# Designing a minibinder against an acyl-CoA thioester hydrolase

The target is an acyl-CoA thioester hydrolase from Alphaproteobacteria.

Target sequence: MTVRQPAPFRSDLMALEPEWIDYNGHLNLAYYHVLFDRGIDGLFDAVGLGEAYRASRGMTTYSVETHVCYLREVPPGSLVRVTAQIVGLDAKRLHVFQEMFHEDGWRAATLEGLSLSIDQRGDRPRAAPFPDDVYQRIAAMAAEHARLPRPDRMGRRIPLVQA

Starting binder: DRTLSRWFREIRVEPEELPEGRTRLTLTLTGLRGNVLRVSFVFESPEFPRRGRQLDEDALLVIVQSLRGAFEAWIFERD

Every structure and every effect of a mutation here is inferred from computer predictions, not measured.

## The binder's C-terminal end

The first round makes A73→N in the binder's third helix, where the alanine rests against the target's Y62. Does this variant bind more poorly than the starting design, our first reference?

No, it is predicted to bind more strongly, and it becomes the reference. The asparagine only brushes the target's Y62 and S63, and the binder's R68 loses a hydrogen bond, so the contacts don't explain the gain.

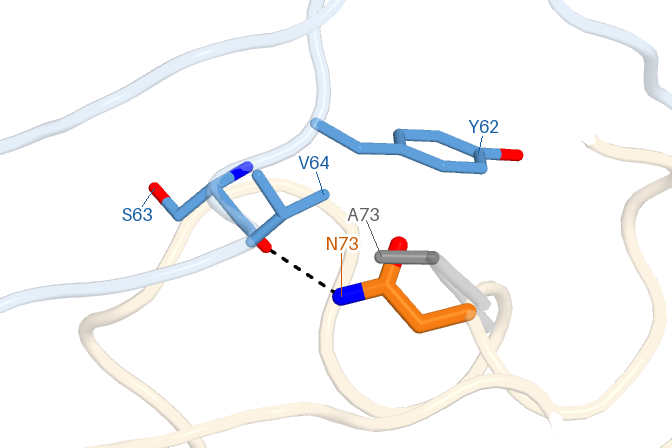
A73→N near the target's Y62, S63 and V64, with the old side chain gray, the new one orange and target residues blue. Throughout, dashed lines are the polar contacts of just the one model drawn; the text follows the consensus of the predictions, so the two can differ.

The binder's F76, in the final loop, lies against the target's Y62, L116, I118 and P125. Is F76→L a gain or a loss?

Seemingly neither: predicted binding is similar, and the reference stays. Leucine makes only glancing contacts, but the binder's I75 gains backbone hydrogen bonds to the target's P125 and A127, which may compensate.

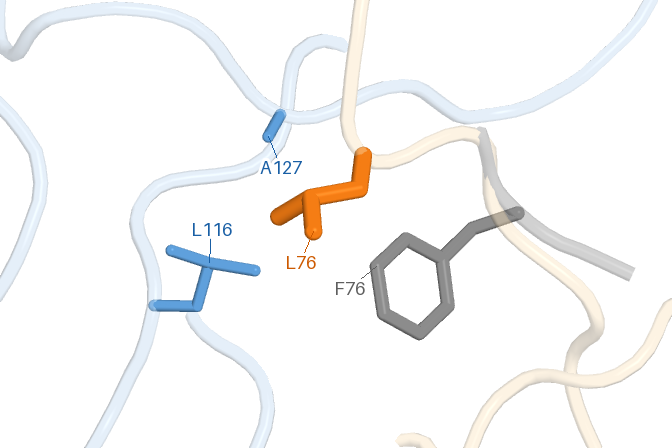
F76→L with the target's L116 and A127, the old binder overlaid on the new pose.

## The third strand and the helices that follow

L37→F and F48→L come together. L37, on the binder's third strand, meets the target's V64, while F48, in the first helix, covers the target's Y70, R72 and E73. Would the variant outcompete the reference?

No, it is expected to lose. F37 sits against the target's S63 instead, L48 no longer reaches R72, and the binder's R38 loses its salt bridge to the target's E65. Either size change could spoil the fit.

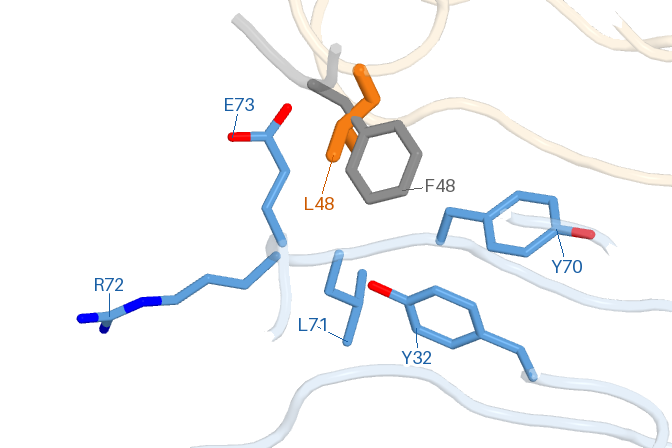
F48→L beside the target's Y70, L71, R72 and E73.

In the third helix, the binder's E72 forms a salt bridge with the target's R54, and both touches and hydrogen-bonds to its Y62. Would a colleague be right to expect weaker binding from E72→Y?

Yes, the prediction agrees, and the mutation is dropped. Tyrosine finds no lasting contact. A carboxylate probably suits this spot because it can pair with arginine while accepting a hydrogen bond.

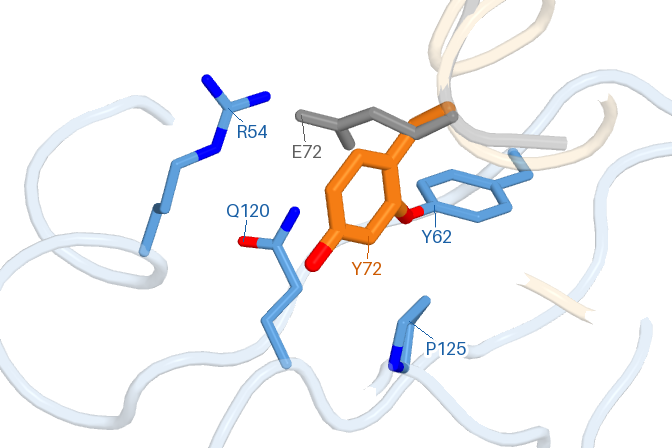
E72→Y near the target's R54, Y62, Q120 and P125.

The binder's V42, on the third strand, touches the target's H67 and makes backbone hydrogen bonds with V68 and Y70. Does V42→H help or hurt?

It looks like a wash in the model, so valine stays. Histidine keeps both backbone links and leans on the target's C69. Strand pairing uses main-chain atoms, which may explain the tolerance.

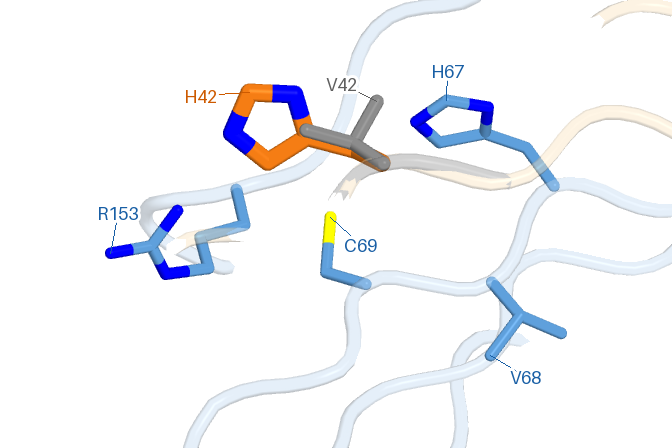
V42→H beside the target's H67, V68, C69 and R153.

G52, in the binder's first helix, just grazes the target's Y23. Could G52→A beat the reference?

Plausibly not: the two are modelled as evenly matched, and glycine stays. Alanine makes no steady contact, and a new salt bridge from the binder's R51 to the target's D22 brings no evident benefit.

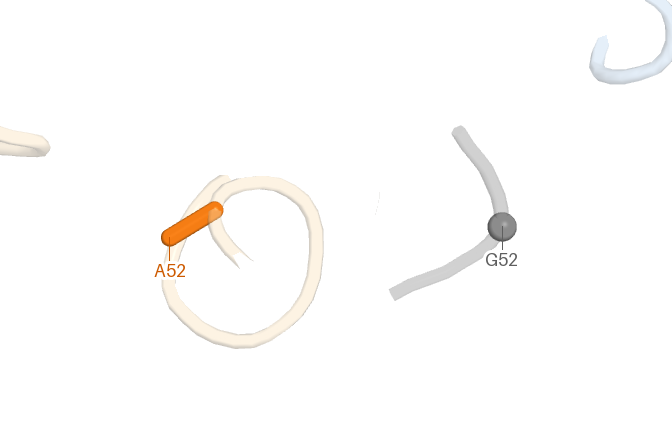
G52→A with the old binder overlaid on the new pose and no target residue close enough to draw.

A59, in the binder's second helix, lightly touches the target's N28 and A30. Is it true that A59→F weakens binding?

Yes, predicted binding falls, so alanine stays. The ring settles against the target's A30, while the distant binder residue E72 loses its packing with the target's Y62. The extra bulk may nudge the binder out of position.

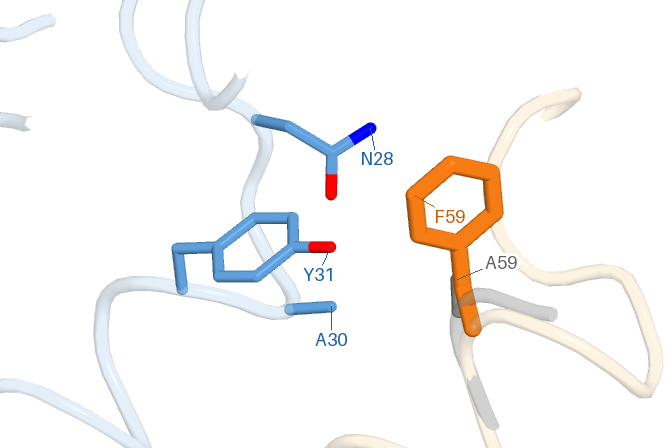
A59→F beside the target's N28, A30 and Y31.

## Around the target's H33 and D37

This round pairs F41→L with R68→K. The binder's F41, on the third strand, contacts the target's H33 and Y70. Its loop residue R68 forms salt bridges with the target's D37 and D41, lies against F44 and hydrogen-bonds to S63 through its backbone. Is the pair a gain or a loss?

A predicted gain, and both mutations enter the reference. Lysine preserves arginine's contacts, while leucine keeps the target's Y70 and gives up H33. The binder's S40 gains packing against the target's H67, though the R38 salt bridge goes. A smaller residue at 41 might let the strand settle, but neither mutation can be credited alone.

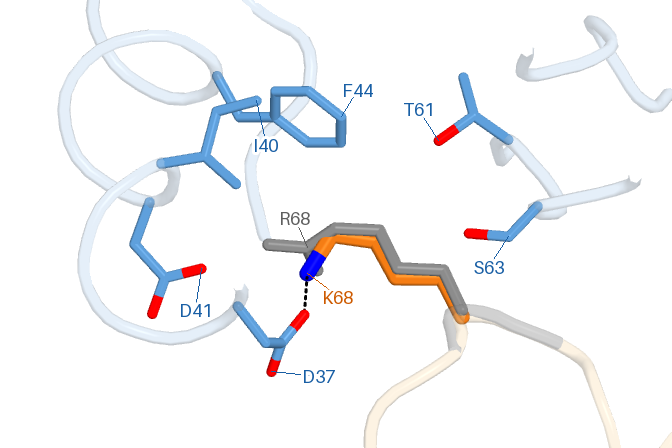
R68→K among the target's D37, D41, F44 and S63.

The binder's I63, in the second helix, nestles against the target's A30 and H33. Would I63→S outcompete the reference?

No, it is predicted to lose by a wide margin. Serine still touches H33 but no longer A30, and several other contacts shift. A small polar side chain probably leaves empty the space that isoleucine's hydrophobic bulk fills.

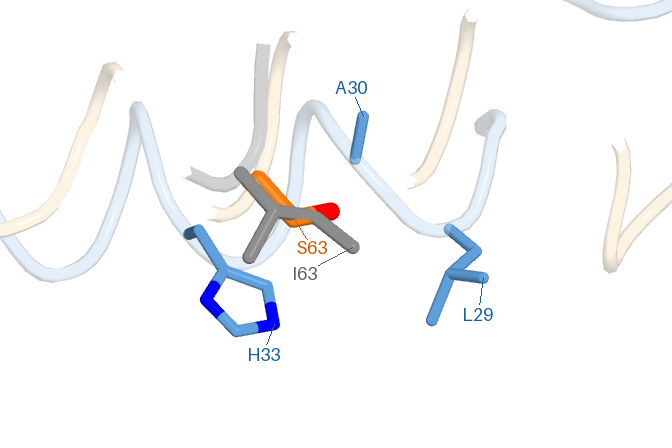
I63→S beside the target's L29, A30 and H33.

R38→A and V39→D alter neighbors on the third strand. The binder's R38 pairs its backbone with the target's V64 and T66 and lies along E65, while V39 skims the target's H33 and T66. Is a colleague right to suspect poorer binding?

Yes, the predicted loss is large, and both are discarded. The model cannot place this variant with confidence, so there are no new contacts to interpret. Aspartate favors strands poorly and is costly to bury, but losing the arginine could also matter.

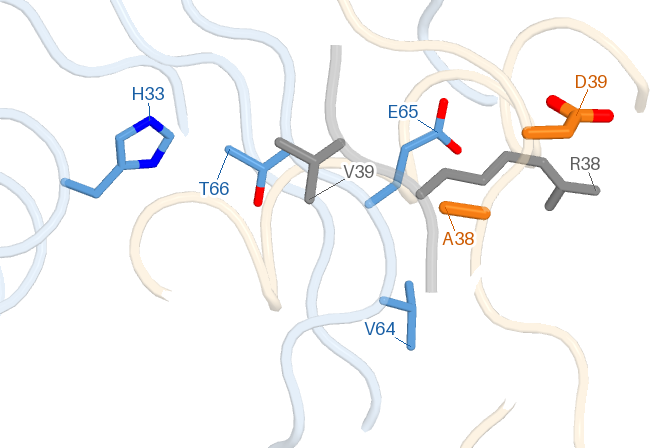
R38→A and V39→D overlaid on the earlier pose, near the target's H33, V64, E65 and T66.

## The sheet edge and its flanking helices

W74, in the binder's third helix, rests on the target's Y62. Does W74→Y add to binding or subtract from it?

Apparently neither, by the prediction, and tryptophan stays. Tyrosine hydrogen-bonds to the backbone of the target's S63, perhaps an even trade for the lost packing.

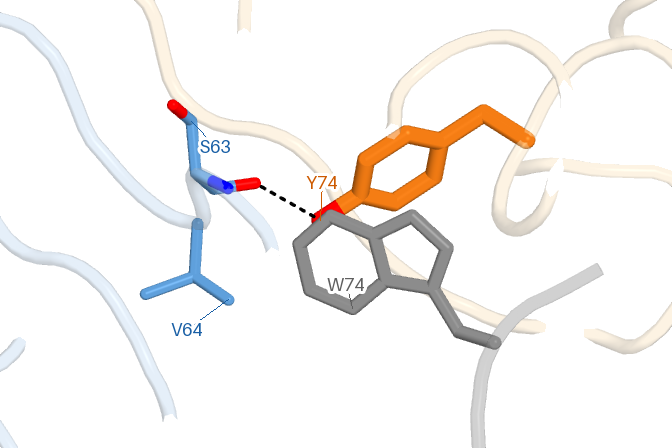
W74→Y near the target's S63 and V64, the old binder overlaid on the new pose.

D1→S arrives with S40→V. The binder's D1 has no stable contact, while S40, on the third strand, touches the target's H67 and pairs its backbone with T66 and V68. Would this variant win against the reference?

Yes, it is expected to, and both mutations carry forward. Valine keeps the same contacts, and S1 stays off the target. The binder's R38 regains its salt bridge with the target's E65, and F76 meets the target's L116. Valine's preference for strands could steady the pairing, though its effect is not isolated.

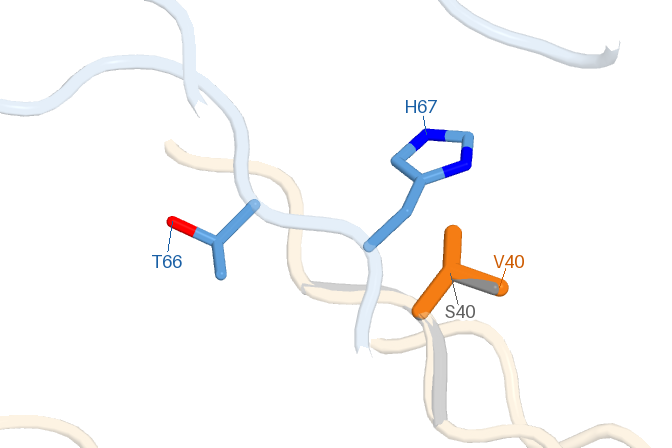
S40→V beside the target's T66 and H67.

The binder's R51, in the first helix, makes only faint contact with the target's Y23 and N24. Does R51→Q bind more poorly?

No, predicted binding is comparable, and arginine stays. Glutamine brushes the target's D22, N24, N28 and L29, apparently swapping one loose arrangement for another.

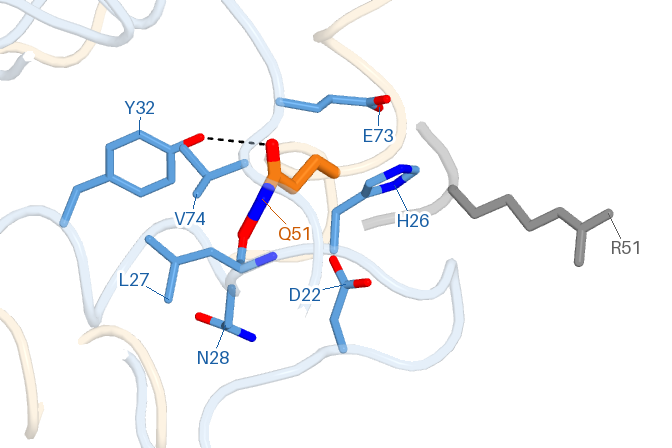
R51→Q near the target's D22, L27, N28 and E73, the old binder overlaid on the new pose.

W74→Y returns on the updated reference, where the binder's tryptophan contacts the target's Y62, V64 and P125. Is it a gain or a loss here?

Again the prediction is a wash, and W74 remains. Tyrosine merely grazes the target's S63, but the binder's N73 now meets the target's Y62, and R51 pairs with the target's E73. These shifts may offset the smaller ring.

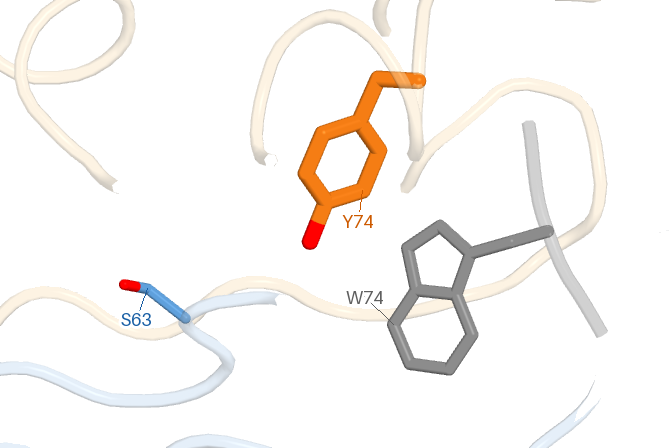
W74→Y near the target's S63, the old binder overlaid on the new pose.

P49, in the binder's first helix, hardly touches the target's E73. Could P49→S outcompete the reference?

Yes, it is predicted to, and it becomes the reference. Serine has no steady contact itself. However, the binder's F48 trades the target's Y32 for L29, and R51 forms a salt bridge with the target's D22. Removing proline's backbone constraint may let the helix reseat, even though the binder's E47 now approaches the target's like-charged E73.

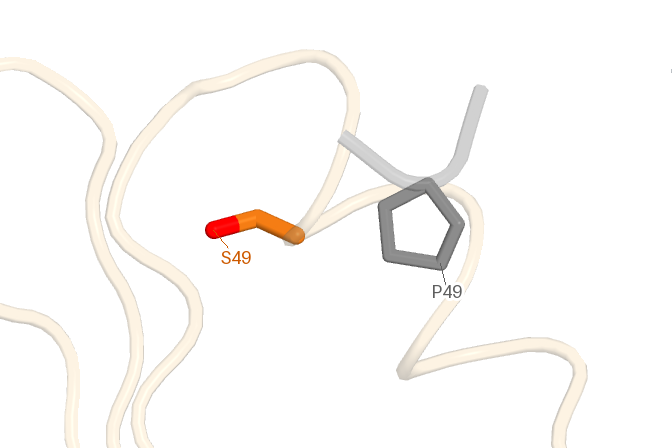
P49→S with the old binder overlaid on the new pose and no target residue close enough to draw.

## The target's acidic patch and the binder's outlying residues

R22→D is combined with K68→I. R22, on the binder's second strand, has no steady contact. K68 bridges to the target's D37 and D41 and also engages F44 and S63. Is it fair to expect weaker binding?

Yes, it is modelled as weaker, and neither mutation is kept. Isoleucine only brushes the target's S63, the binder's E72 loses its salt bridge to the target's R54, and the new aspartate stays off the interface. Losing the positive charge at 68 is the likelier cause, although the pair leaves that unproven.

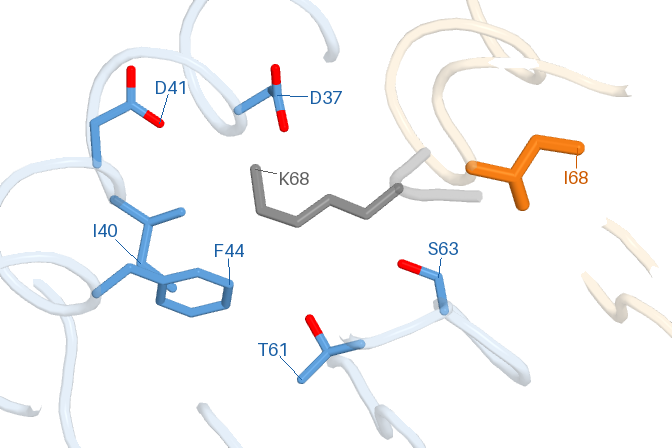
K68→I among the target's D37, D41, F44 and S63.

R33→N comes with S66→M. The binder's loop residue R33 lies against the target's like-charged R124, and S66, in the second helix, meets the target's H33 and V34. Do they amount to a gain or a loss?

Seemingly neither in the model, so the reference holds. Asparagine leaves R124, and methionine additionally reaches the target's D37. Meanwhile, salt bridges from the binder's K68 to D41 and from E72 to R54 disappear, so benefits and costs may cancel.

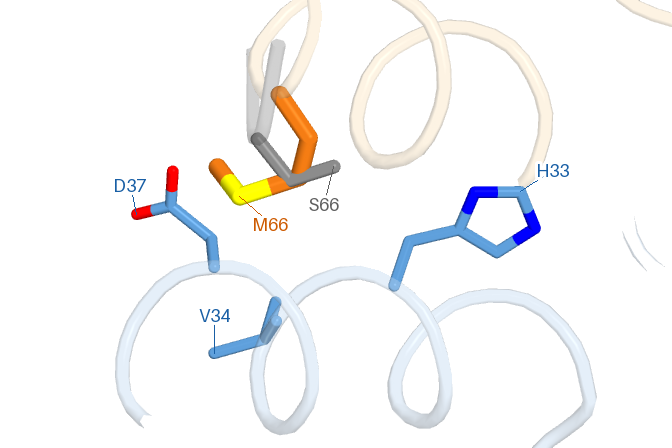
S66→M beside the target's H33, V34 and D37.

T28→Y is paired with K68→R. The binder's T28, on the second strand, makes no lasting contact, while K68 holds the target's D37, D41, F44 and S63. Would this variant outcompete the reference?

Plausibly not: they are predicted to be evenly matched, and the reference stands. Tyrosine stays off the target, and arginine reproduces lysine's contacts, suggesting that either positive side chain serves.

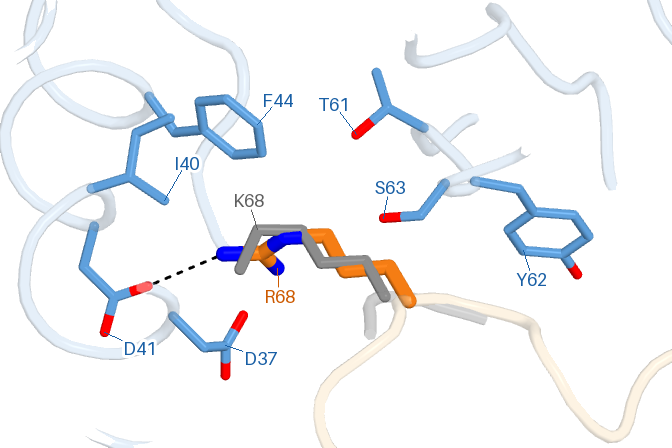
K68→R among the target's D37, D41, F44 and S63.

## The whole interface

The best design is the one produced by the P49→S round. It carries D1→S, S40→V, F41→L, P49→S, R68→K and A73→N, and is predicted to bind far better than the start, with a confidently modelled interface.

Final binder: SRTLSRWFREIRVEPEELPEGRTRLTLTLTGLRGNVLRVVLVFESPEFSRRGRQLDEDALLVIVQSLKGAFENWIFERD

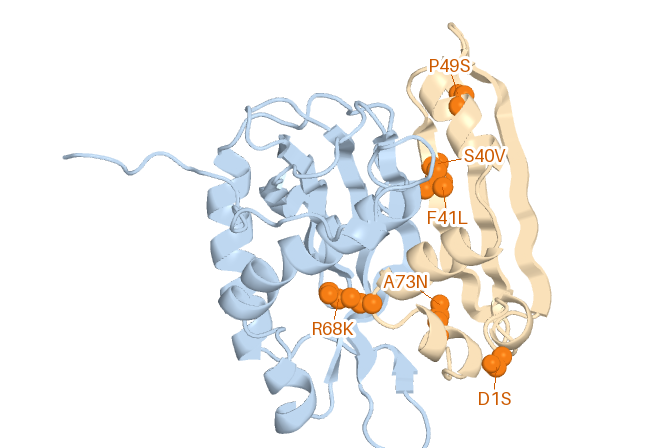
The final complex, with the target pale blue, the binder pale orange and the side chains changed from the start as orange spheres.

The predictions favor a binder that extends the target's sheet, with binder positions 38, 40, 42 and 44 making backbone hydrogen bonds along the target's V64 to Y70. Strand-friendly side chains seem suitable: the best design has valine at 40 and 42, though 42 also accepts histidine. Beside the strand, the binder's L41, F43 and F48 cover the target's Y70, and its second helix covers the target's A30 and H33. That helix appears to need hydrophobic bulk at 63 and a small residue at 59.

Charge matching is favored too: lysine or arginine at binder position 68 for the target's D37 and D41, and glutamate at 72 for its R54 and Y62. Asparagine at 73 and serine at 49 help despite little direct contact, while 51, 52, 74 and 76 tolerate the substitutions tried.

Above all, the predictions argue against serine at binder position 63 and against R38→A with V39→D. They also disfavor aromatic rings at 59 or 72, L37→F with F48→L and, probably, any loss of the positive charge at 68.